# Sequence changes in a minibinder against ribosomal protein S18 acetylase RimI

## The site and the reference

The most distinctive feature of the site is a tryptophan: a broad, flat, mostly nonpolar side chain on a target helix, with a proline and two alanines nearby. The target is the bacterial ribosomal protein S18 acetylase RimI, which acetylates the N-terminus of ribosomal protein S18. The binder is a helical minibinder of 66 residues.

Target sequence: MSMPVCAEPTARTAALRQLFAGDWRERPAALTLREETGHDLALLRSLYASTRSEELARSGWTDIQQQAFIDQQFNAQRSHYRQHYPGAVFFVIEHAGAGIGRLYLHWGREELRLMEITLLPDWRGRGVARQLMRQMLDWSAERSLPITLHVEPFNPAHAWYLRLGFDTLEVRGVYHFMRRAPQG

Starting binder sequence: MRKELFKKLYEFFKKLSKEEQFEYLIGSTGSAMISDDEEINEAFEVYNMALFYVMFGIDPEEYLKQ

This is the structural model for those sequences.
């Protein structure tokens, strides 16, 4: 049984906020990371809703029912991340000052955990995710710190992470634990 | 291809407990939306649809008849 994560190793959290924000602002695609605030809730909700749009279109529910479902599930997801990852940093991904996605990370003692990455539909399939992941891999190499994540069985993202050099190390209940060594 | 994948995923998710289905709903939806591979993105859309149909009791034939 794993122990609860401490509220924060304050130094690692602070360093993560500074290192990723600074390093990423110099990128050619003008992508930047900033920590989310309460002003981002509409964007964050839209990001979640965009992951459900096809299912809801087929639900037969009214708009009010669909919005209530989105609110319920969005809030549950937010509570889950905060409850299980104290000390995580919750970034908004920006392009030219506009929020286009989210990137949630936790810098643990022996790993960088990728908790969540989501882009608005108009920003998918444009190389943004590859650019972000390459920067994370470079950061991982510089610090000799592996990147980890969990992905459910049969989730197609599993194949994507395999192509990025992640290996499946174990199955933990309903998910696969995956790890990318800091040098590829 | 989409219909065959949907059937496979629907049957897999149908066998899970309600608690396991909920964990799938919470834990995976954002991570796969970002791939530059159209085949992976399409598979993820089918994945989410199959889970949704199971969890909310939508007849799988409604998907298969499109």
């Amino acid at each position: 049984m794993s122990m609860p994560v401490c509220a924060e190793p304050t130094a690692r959290t602070a360093a993560l906020r500074q290192l990723f924000a600074g390093d990423w602002r110099e990128r050619p695609a003008a992508l930047t990371l900033r920590e989310e605030t309460g002003h981002d809730l509409a964007l964050l909700r839209s990001l979640y809703a965009s992951t459900r749009s096809e299912e809801l279109a087929r639900s037969g529910w009214t708009d009010i029912q669909q919005q209530a479902f989105i609110d319920q599930q969005f809030n549950a997801q937010r509570s889950h991340y905060r409850q299980h990852y104290p000390g995580a940093v919750f970034f908004v991904i920006e392009h030219a000052g506009a929020g286009i996605g989210r990137l949630y990370l936790h810098w643990g003692r022996e790993e960088l955990r990728l908790m969540e990455i989501t882009l608005l539909p108009d920003w998918r399939g444009r190389g943004v995710a590859r650019q972000l992941m390459r920067q994370m891999l470079d950061w991982s190499a510089e610090r000799s710190l592996p990147i980890t994540l969990h992905v459910e069985p049969f989730n197609p993202a599993h194949a994507w992470y395999l192509r990025l050099g992640f290996d499946t190390l174990e199955v933990r209940g309903v998910y696969h634990f995956m790890r990318r060594a800091p040098q590829g | 291809m989409r219909k065959e994948l949907f059937k496979k995923l629907y049957e897999f998710f149908k066998k899970l407990s309600k608690e396991e289905q909920f964990e799938y709903l919470i834990g995976s939806t954002g991570s796969a939306m970002i791939s530059d591979d159209e085949e992976i993105n399409e598979a993820f859309e089918v994945y989410n649809m199959a889970l949704f149909y199971v969890m909310f009791g939508i007849d799988p034939e409604e998907y298969l008849k499109q």

All structures and outcomes here are computed, not measured: the effect of each sequence change is inferred from a structure prediction model.

The tryptophan is W160 of the target. In the starting design, binder residues I34 and S35, in a loop, and I40, on helix 3, pack against it. Nearby, binder D37 forms a salt bridge with target R163. Binder Y47 covers target F154, N155 and P156, while binder F52 fills a pocket lined by target L56, W61 and F69. Binder helix 2 runs past target R52 and Q73. The starting design is the first reference; a candidate replaces it only if predicted to bind better.

## F44Y + Q66K

In our computational screen, F44Y + Q66K is predicted to leave binding about unchanged, so the reference stays. On binder helix 3, Y44 keeps the packing of F44 on target N155 and P156. In a binder loop, Q66 gives up a hydrogen bond to target R58, and K66 places a like charge near it. The retained aromatic ring may explain the tolerance at position 44; the contacts do not show why the change at 66 costs so little.

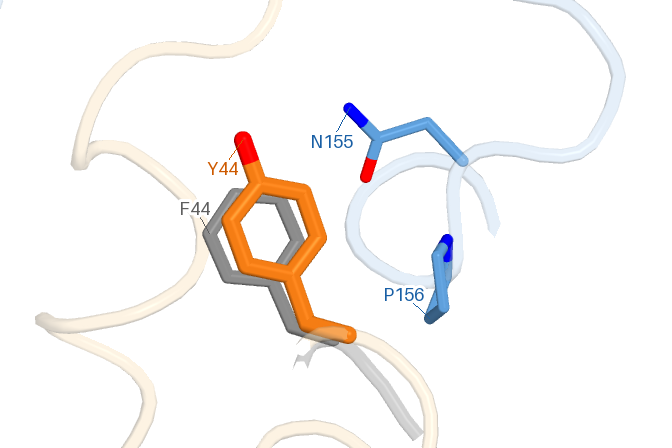
F44Y on the binder beside target N155 and P156, with the old side chain in gray, the new one in orange and target residues in blue. In every panel, a dashed line is a polar contact in that particular model; a bond that most other predictions lack is treated as absent in the text.

## E23R + D36E + F44L + Y47L

Assessed with E23R + D36E + F44L + Y47L, the binder is predicted to underperform the reference, which is retained. The model gives no reliable placement for the variant, so only the lost contacts can be read. E23 packs on target V174, and loop residue D36 pairs with target R130 and hydrogen-bonds to the backbone of G127. F44 and Y47 lay aromatic rings on target N155 and P156. Losing both rings at once may contribute, but the four substitutions are not separated.

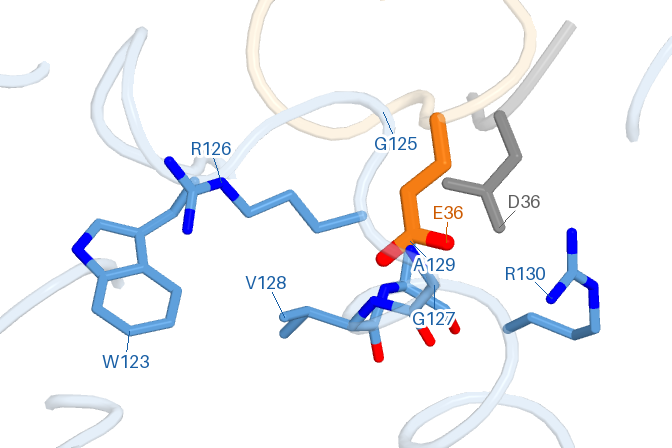
D36E laid onto the earlier design's pose, near target G125, G127 and R130.

## L25I + M33Q + D37N + Y53H

The L25I + M33Q + D37N + Y53H variant looks like a worse binder than the reference in the prediction, and is not carried forward. Its pose is again uncertain. In the reference, L25 on helix 2 packs on target Q73, loop residue M33 packs on target T51 and R124, and Y53 on helix 3 only grazes target R58. D37 forms the salt bridge with target R163; asparagine has no charge to maintain it, a plausible but unisolated part of the loss.

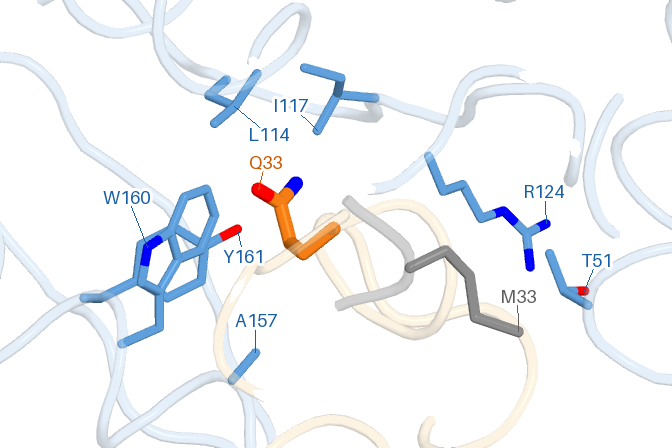
M33Q in the binder loop, near target T51, R124 and W160.

## Y47I + F52Y + Y53Q + Y63K

Y47I + F52Y + Y53Q + Y63K, compared with the reference, is predicted to reduce affinity for the target; the reference stands. No dependable contacts are available for the new side chains. Y47 and F52, both on helix 3, make broad contacts in the reference, whereas Y53 and Y63 lie at the margin near target R58. F52Y adds a polar hydroxyl to a side chain that sits against target L56, W61 and F69, which may be unfavorable there. The substitutions cannot be ranked individually.

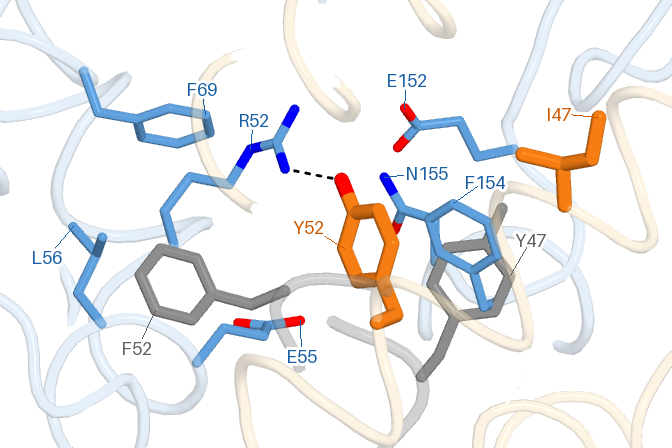
F52Y and Y47I on binder helix 3, near target L56, F69 and F154.

## L9N + I26L + F52R + I58M

In terms of binding the target, L9N + I26L + F52R + I58M presumably makes the binder inferior to the reference, which remains in place. The predicted pose is too uncertain to interpret. L9 on helix 1 packs on target F154, I26 on helix 2 packs on target Q77 and H80, and I58 lies near target S59. The likeliest problem is F52R, which directs a charged side chain toward the largely nonpolar pocket of target L56, W61 and F69, though L9N also removes a nonpolar contact.

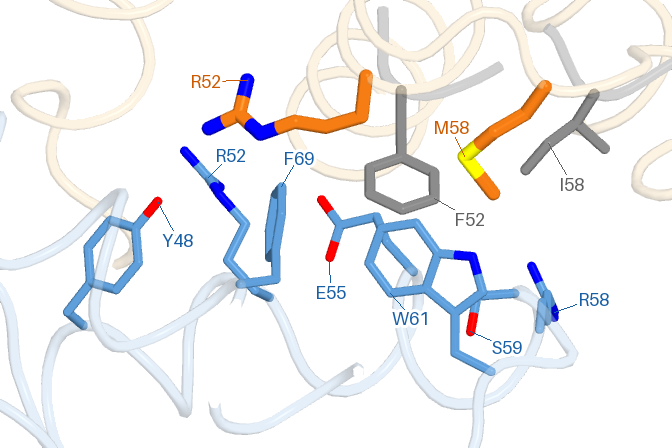
F52R and I58M on the binder, near target S59, W61 and F69.

## L25Y + S31A

In our computational screen, L25Y + S31A is predicted to strengthen binding, and it becomes the new reference. On helix 2, L25 packs on target Q73. Y25 instead packs on target R52 and F69 and hydrogen-bonds to R52 and E55, while the backbone hydrogen bond to R52 persists. In the loop, S31 has only marginal contacts and A31 has no steady ones. The gain plausibly comes from tyrosine combining an aromatic ring with a polar group, although the pair is not separated.

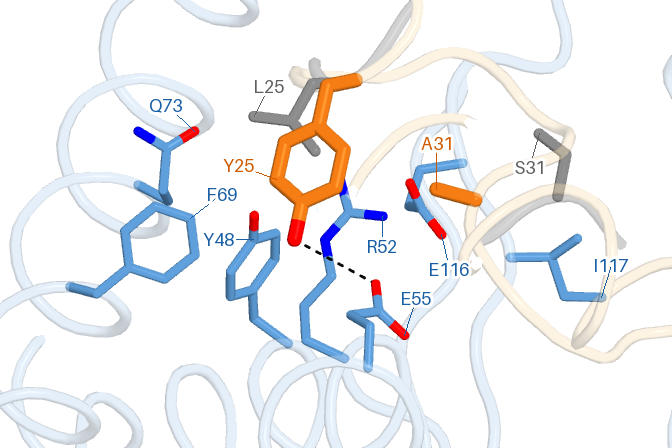
L25Y and S31A on the binder, near target R52, E55 and F69.

## G30S + F44Y + M49V

Assessed with G30S + F44Y + M49V, the binder is predicted to outperform the reference by a wide margin and replaces it. Loop residue S30 now brushes target M115, E116 and I117, which G30 does not steadily touch. Y44 still packs on target P156, and V49 on helix 3 keeps the contacts of M49 with target E54, E55 and R58. Nearby, binder Y53 and Y63 now pack on R58, while D36 loses its salt bridge with target R130. These modest shifts do not account for so large a gain.

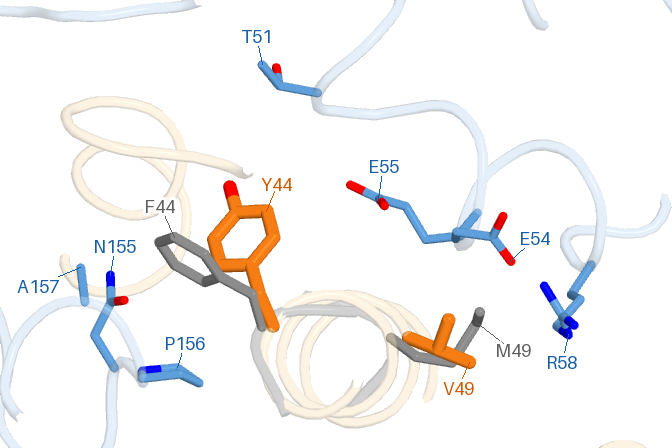
M49V and F44Y on binder helix 3, near target E54, R58 and P156.

## Y25P + I40G + Y47W

The Y25P + I40G + Y47W variant looks like a far worse binder than the reference in the prediction, and is dropped. The new pose is not resolved with confidence. Y25 supplies the contacts with target R52, E55 and F69, and I40 packs on target P156 and W160. Proline and glycine both disfavor helices, and here they fall within helices 2 and 3, a likely source of trouble. Y47W cannot be judged separately.

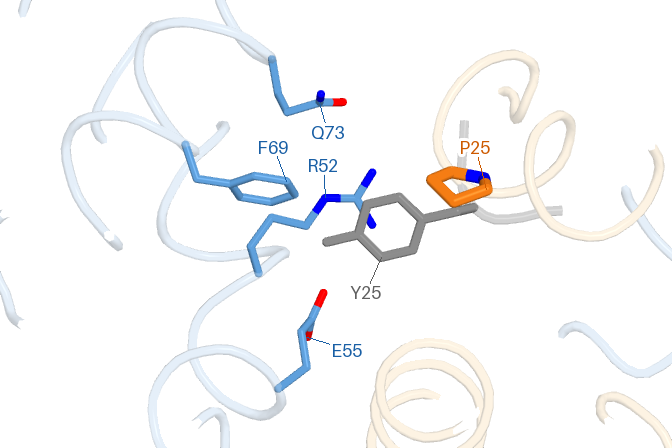
Y25P laid onto the earlier design's pose, near target R52, E55 and F69.

## D37R + Y47R + V49I

D37R + Y47R + V49I, compared with the reference, is predicted to reduce affinity for the target greatly; the reference is kept. R37 replaces a salt bridge with a like charge beside target R163. R47 exchanges aromatic packing for a salt bridge with target E152, but also approaches target R52. I49 keeps the contacts of V49. Charge repulsion at R163 is a plausible cause, though not an isolated one.

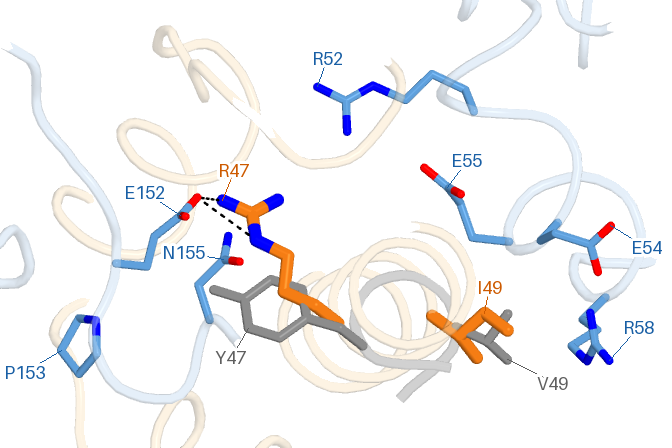
V49I and Y47R on binder helix 3, near target E54, R58 and E152.

## E20S + Y47R + F56I

In terms of binding the target, E20S + Y47R + F56I presumably makes the binder about on par with the reference, which is unchanged. S20 only brushes target V174, where E20 packs. I56 keeps target W61 but loses F69. R47 again trades packing on target F154, N155 and P156 for a salt bridge with E152, an exchange that may roughly balance. Y47R therefore need not be damaging in every context.

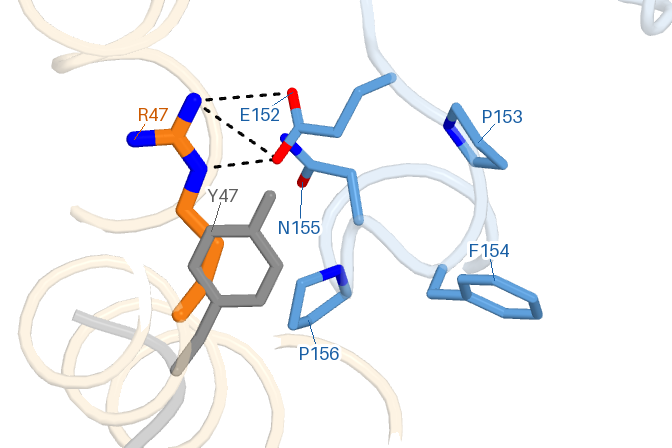
Y47R on binder helix 3, near target E152, F154 and P156.

## T29V + S30N + E45K + Y53F

In our computational screen, T29V + S30N + E45K + Y53F is predicted to strengthen binding, and it becomes the reference. V29 gives up a hydrogen bond to target Q77 but still packs on Y48. N30 hydrogen-bonds to the backbone of target I117. F53 loses a hydrogen bond to the backbone of target R58 but keeps packing there. On helix 3, K45 replaces a glutamate that sits near target E54; relief of that like-charge contact may help, but no single substitution can take the credit.

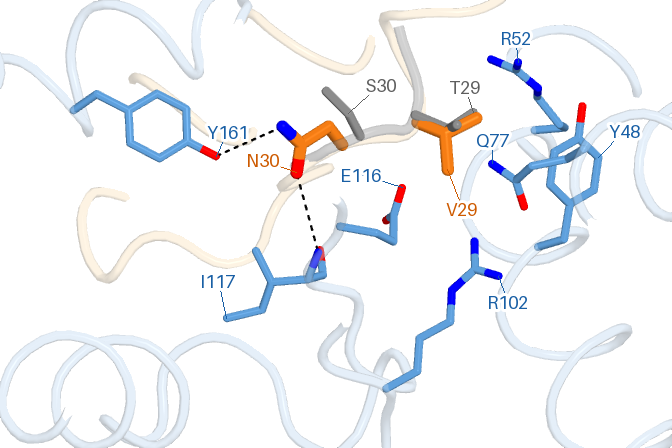
T29V and S30N on the binder, near target Y48, Q77 and I117.

## Y24E + S35F

Assessed with Y24E + S35F, the binder is predicted to underperform the reference, which is retained. On helix 2, Y24 packs on target E152, P153 and V174; E24 keeps only E152, where the charges are alike. In the loop, F35 packs on target A157 as well as W160, but binder I34 loses its contact with W160. Repulsion between E24 and E152 is a reasonable partial explanation.

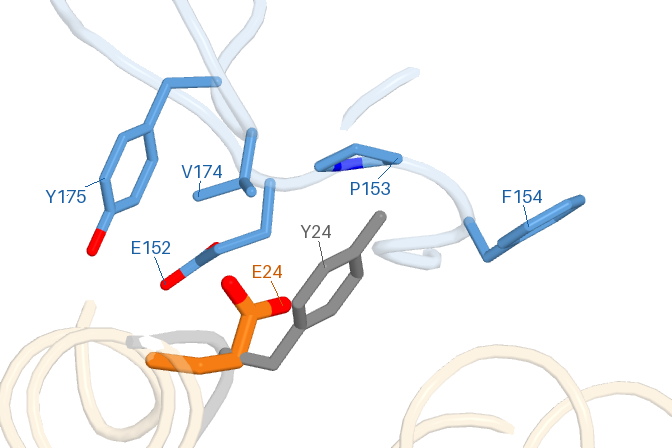
Y24E on binder helix 2, near target E152, P153 and V174.

## Y24E + A31S + A43S

The Y24E + A31S + A43S variant looks like a worse binder than the reference in the prediction, so the reference stands. E24 again faces target E152 and loses P153 and V174. S31 exchanges a backbone hydrogen bond with target I117 and packing on W160 for contacts with Y161, including a hydrogen bond. S43 still packs on target P156. The repeated acid at position 24 is again a plausible contributor, not a proven one.

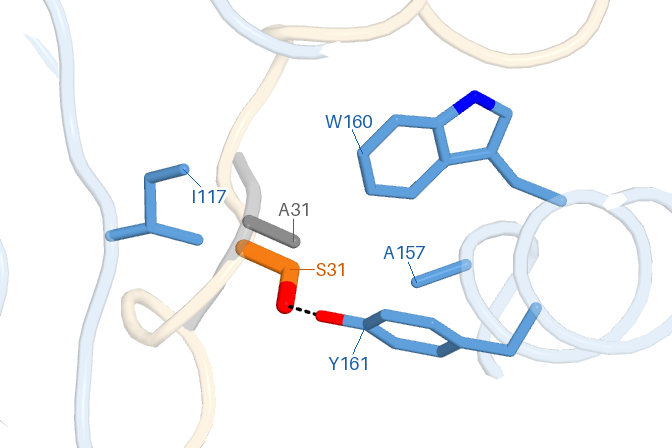
A31S in the binder loop, near target I117, W160 and Y161.

## S35N + K45L

S35N + K45L, compared with the reference, is predicted to reduce affinity for the target greatly, and is not carried forward. N35 still packs on target W160, and L45 still packs on target E54. The contacts alone do not explain a drop this large. L45 does remove a positive charge beside the acidic E54, which may matter.

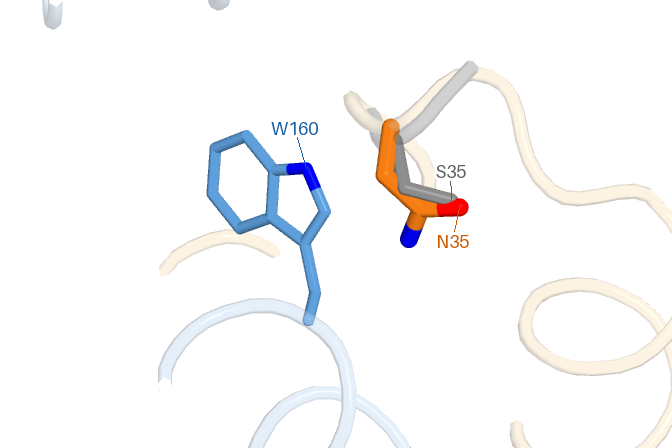
S35N in the binder loop, beside target W160.

## F12V + I26V + I34L + S35A

In terms of binding the target, F12V + I26V + I34L + S35A presumably makes the binder about on par with the reference, which stays. V12 still packs on target F154, V26 remains peripheral, and A35 still packs on target W160. L34 keeps target I117, T118 and L119 but loses A129 and W160. The substitutions leave these positions nonpolar, which may be why the set is tolerated.

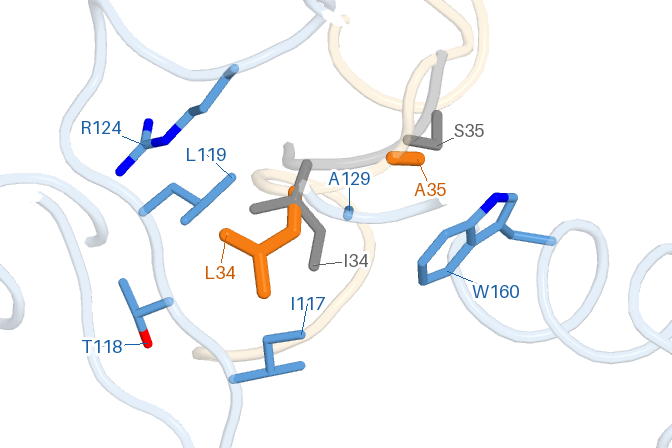
I34L and S35A in the binder loop, near target I117, L119 and W160.

## The final design

The overall best is the candidate that introduced T29V + S30N + E45K + Y53F on top of the two earlier gains. It differs from the starting design by L25Y, T29V, G30N, S31A, F44Y, E45K, M49V and Y53F, and is predicted to bind far better.

Final binder sequence: MRKELFKKLYEFFKKLSKEEQFEYYIGSVNAAMISDDEEINEAYKVYNVALFFVMFGIDPEEYLKQ

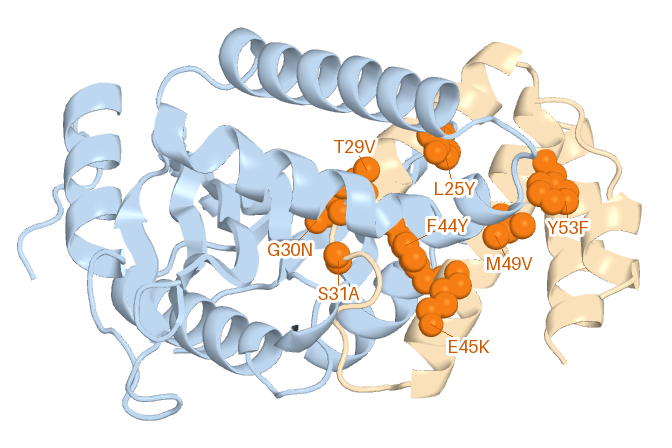
The whole final complex, with the target in pale blue, the binder in pale orange and the side chains that differ from the start as orange spheres.

## What this target asks of a binder

The predictions favor a nonpolar loop and helix 3 face around target W160. Binder I34 and I40 supply it; leucine is tolerated at 34, and small residues suit 35, where serine and alanine perform alike within the sets tested. Position 52 calls for phenylalanine against target L56, W61 and F69: the sets carrying tyrosine or arginine there both lose, though neither change is isolated.

Charge should complement the target. An acid at binder 37 suits target R163, and lysine at 45 suits target E54 better than an acid appears to. Glutamate at 24, facing target E152, is best avoided: both sets containing it are predicted to be worse.

On helix 2, tyrosine at 25 is favored for joining target R52, E55 and F69, and proline is a poor prospect there. An aromatic residue suits 44. Position 47 is less clear, since arginine appears in one tolerated set and one strongly unfavorable set. At 30, asparagine can reach the backbone of target I117, and at 53 phenylalanine is compatible with target R58. Valine at 49 accompanies the largest gain, but its own share remains unknown.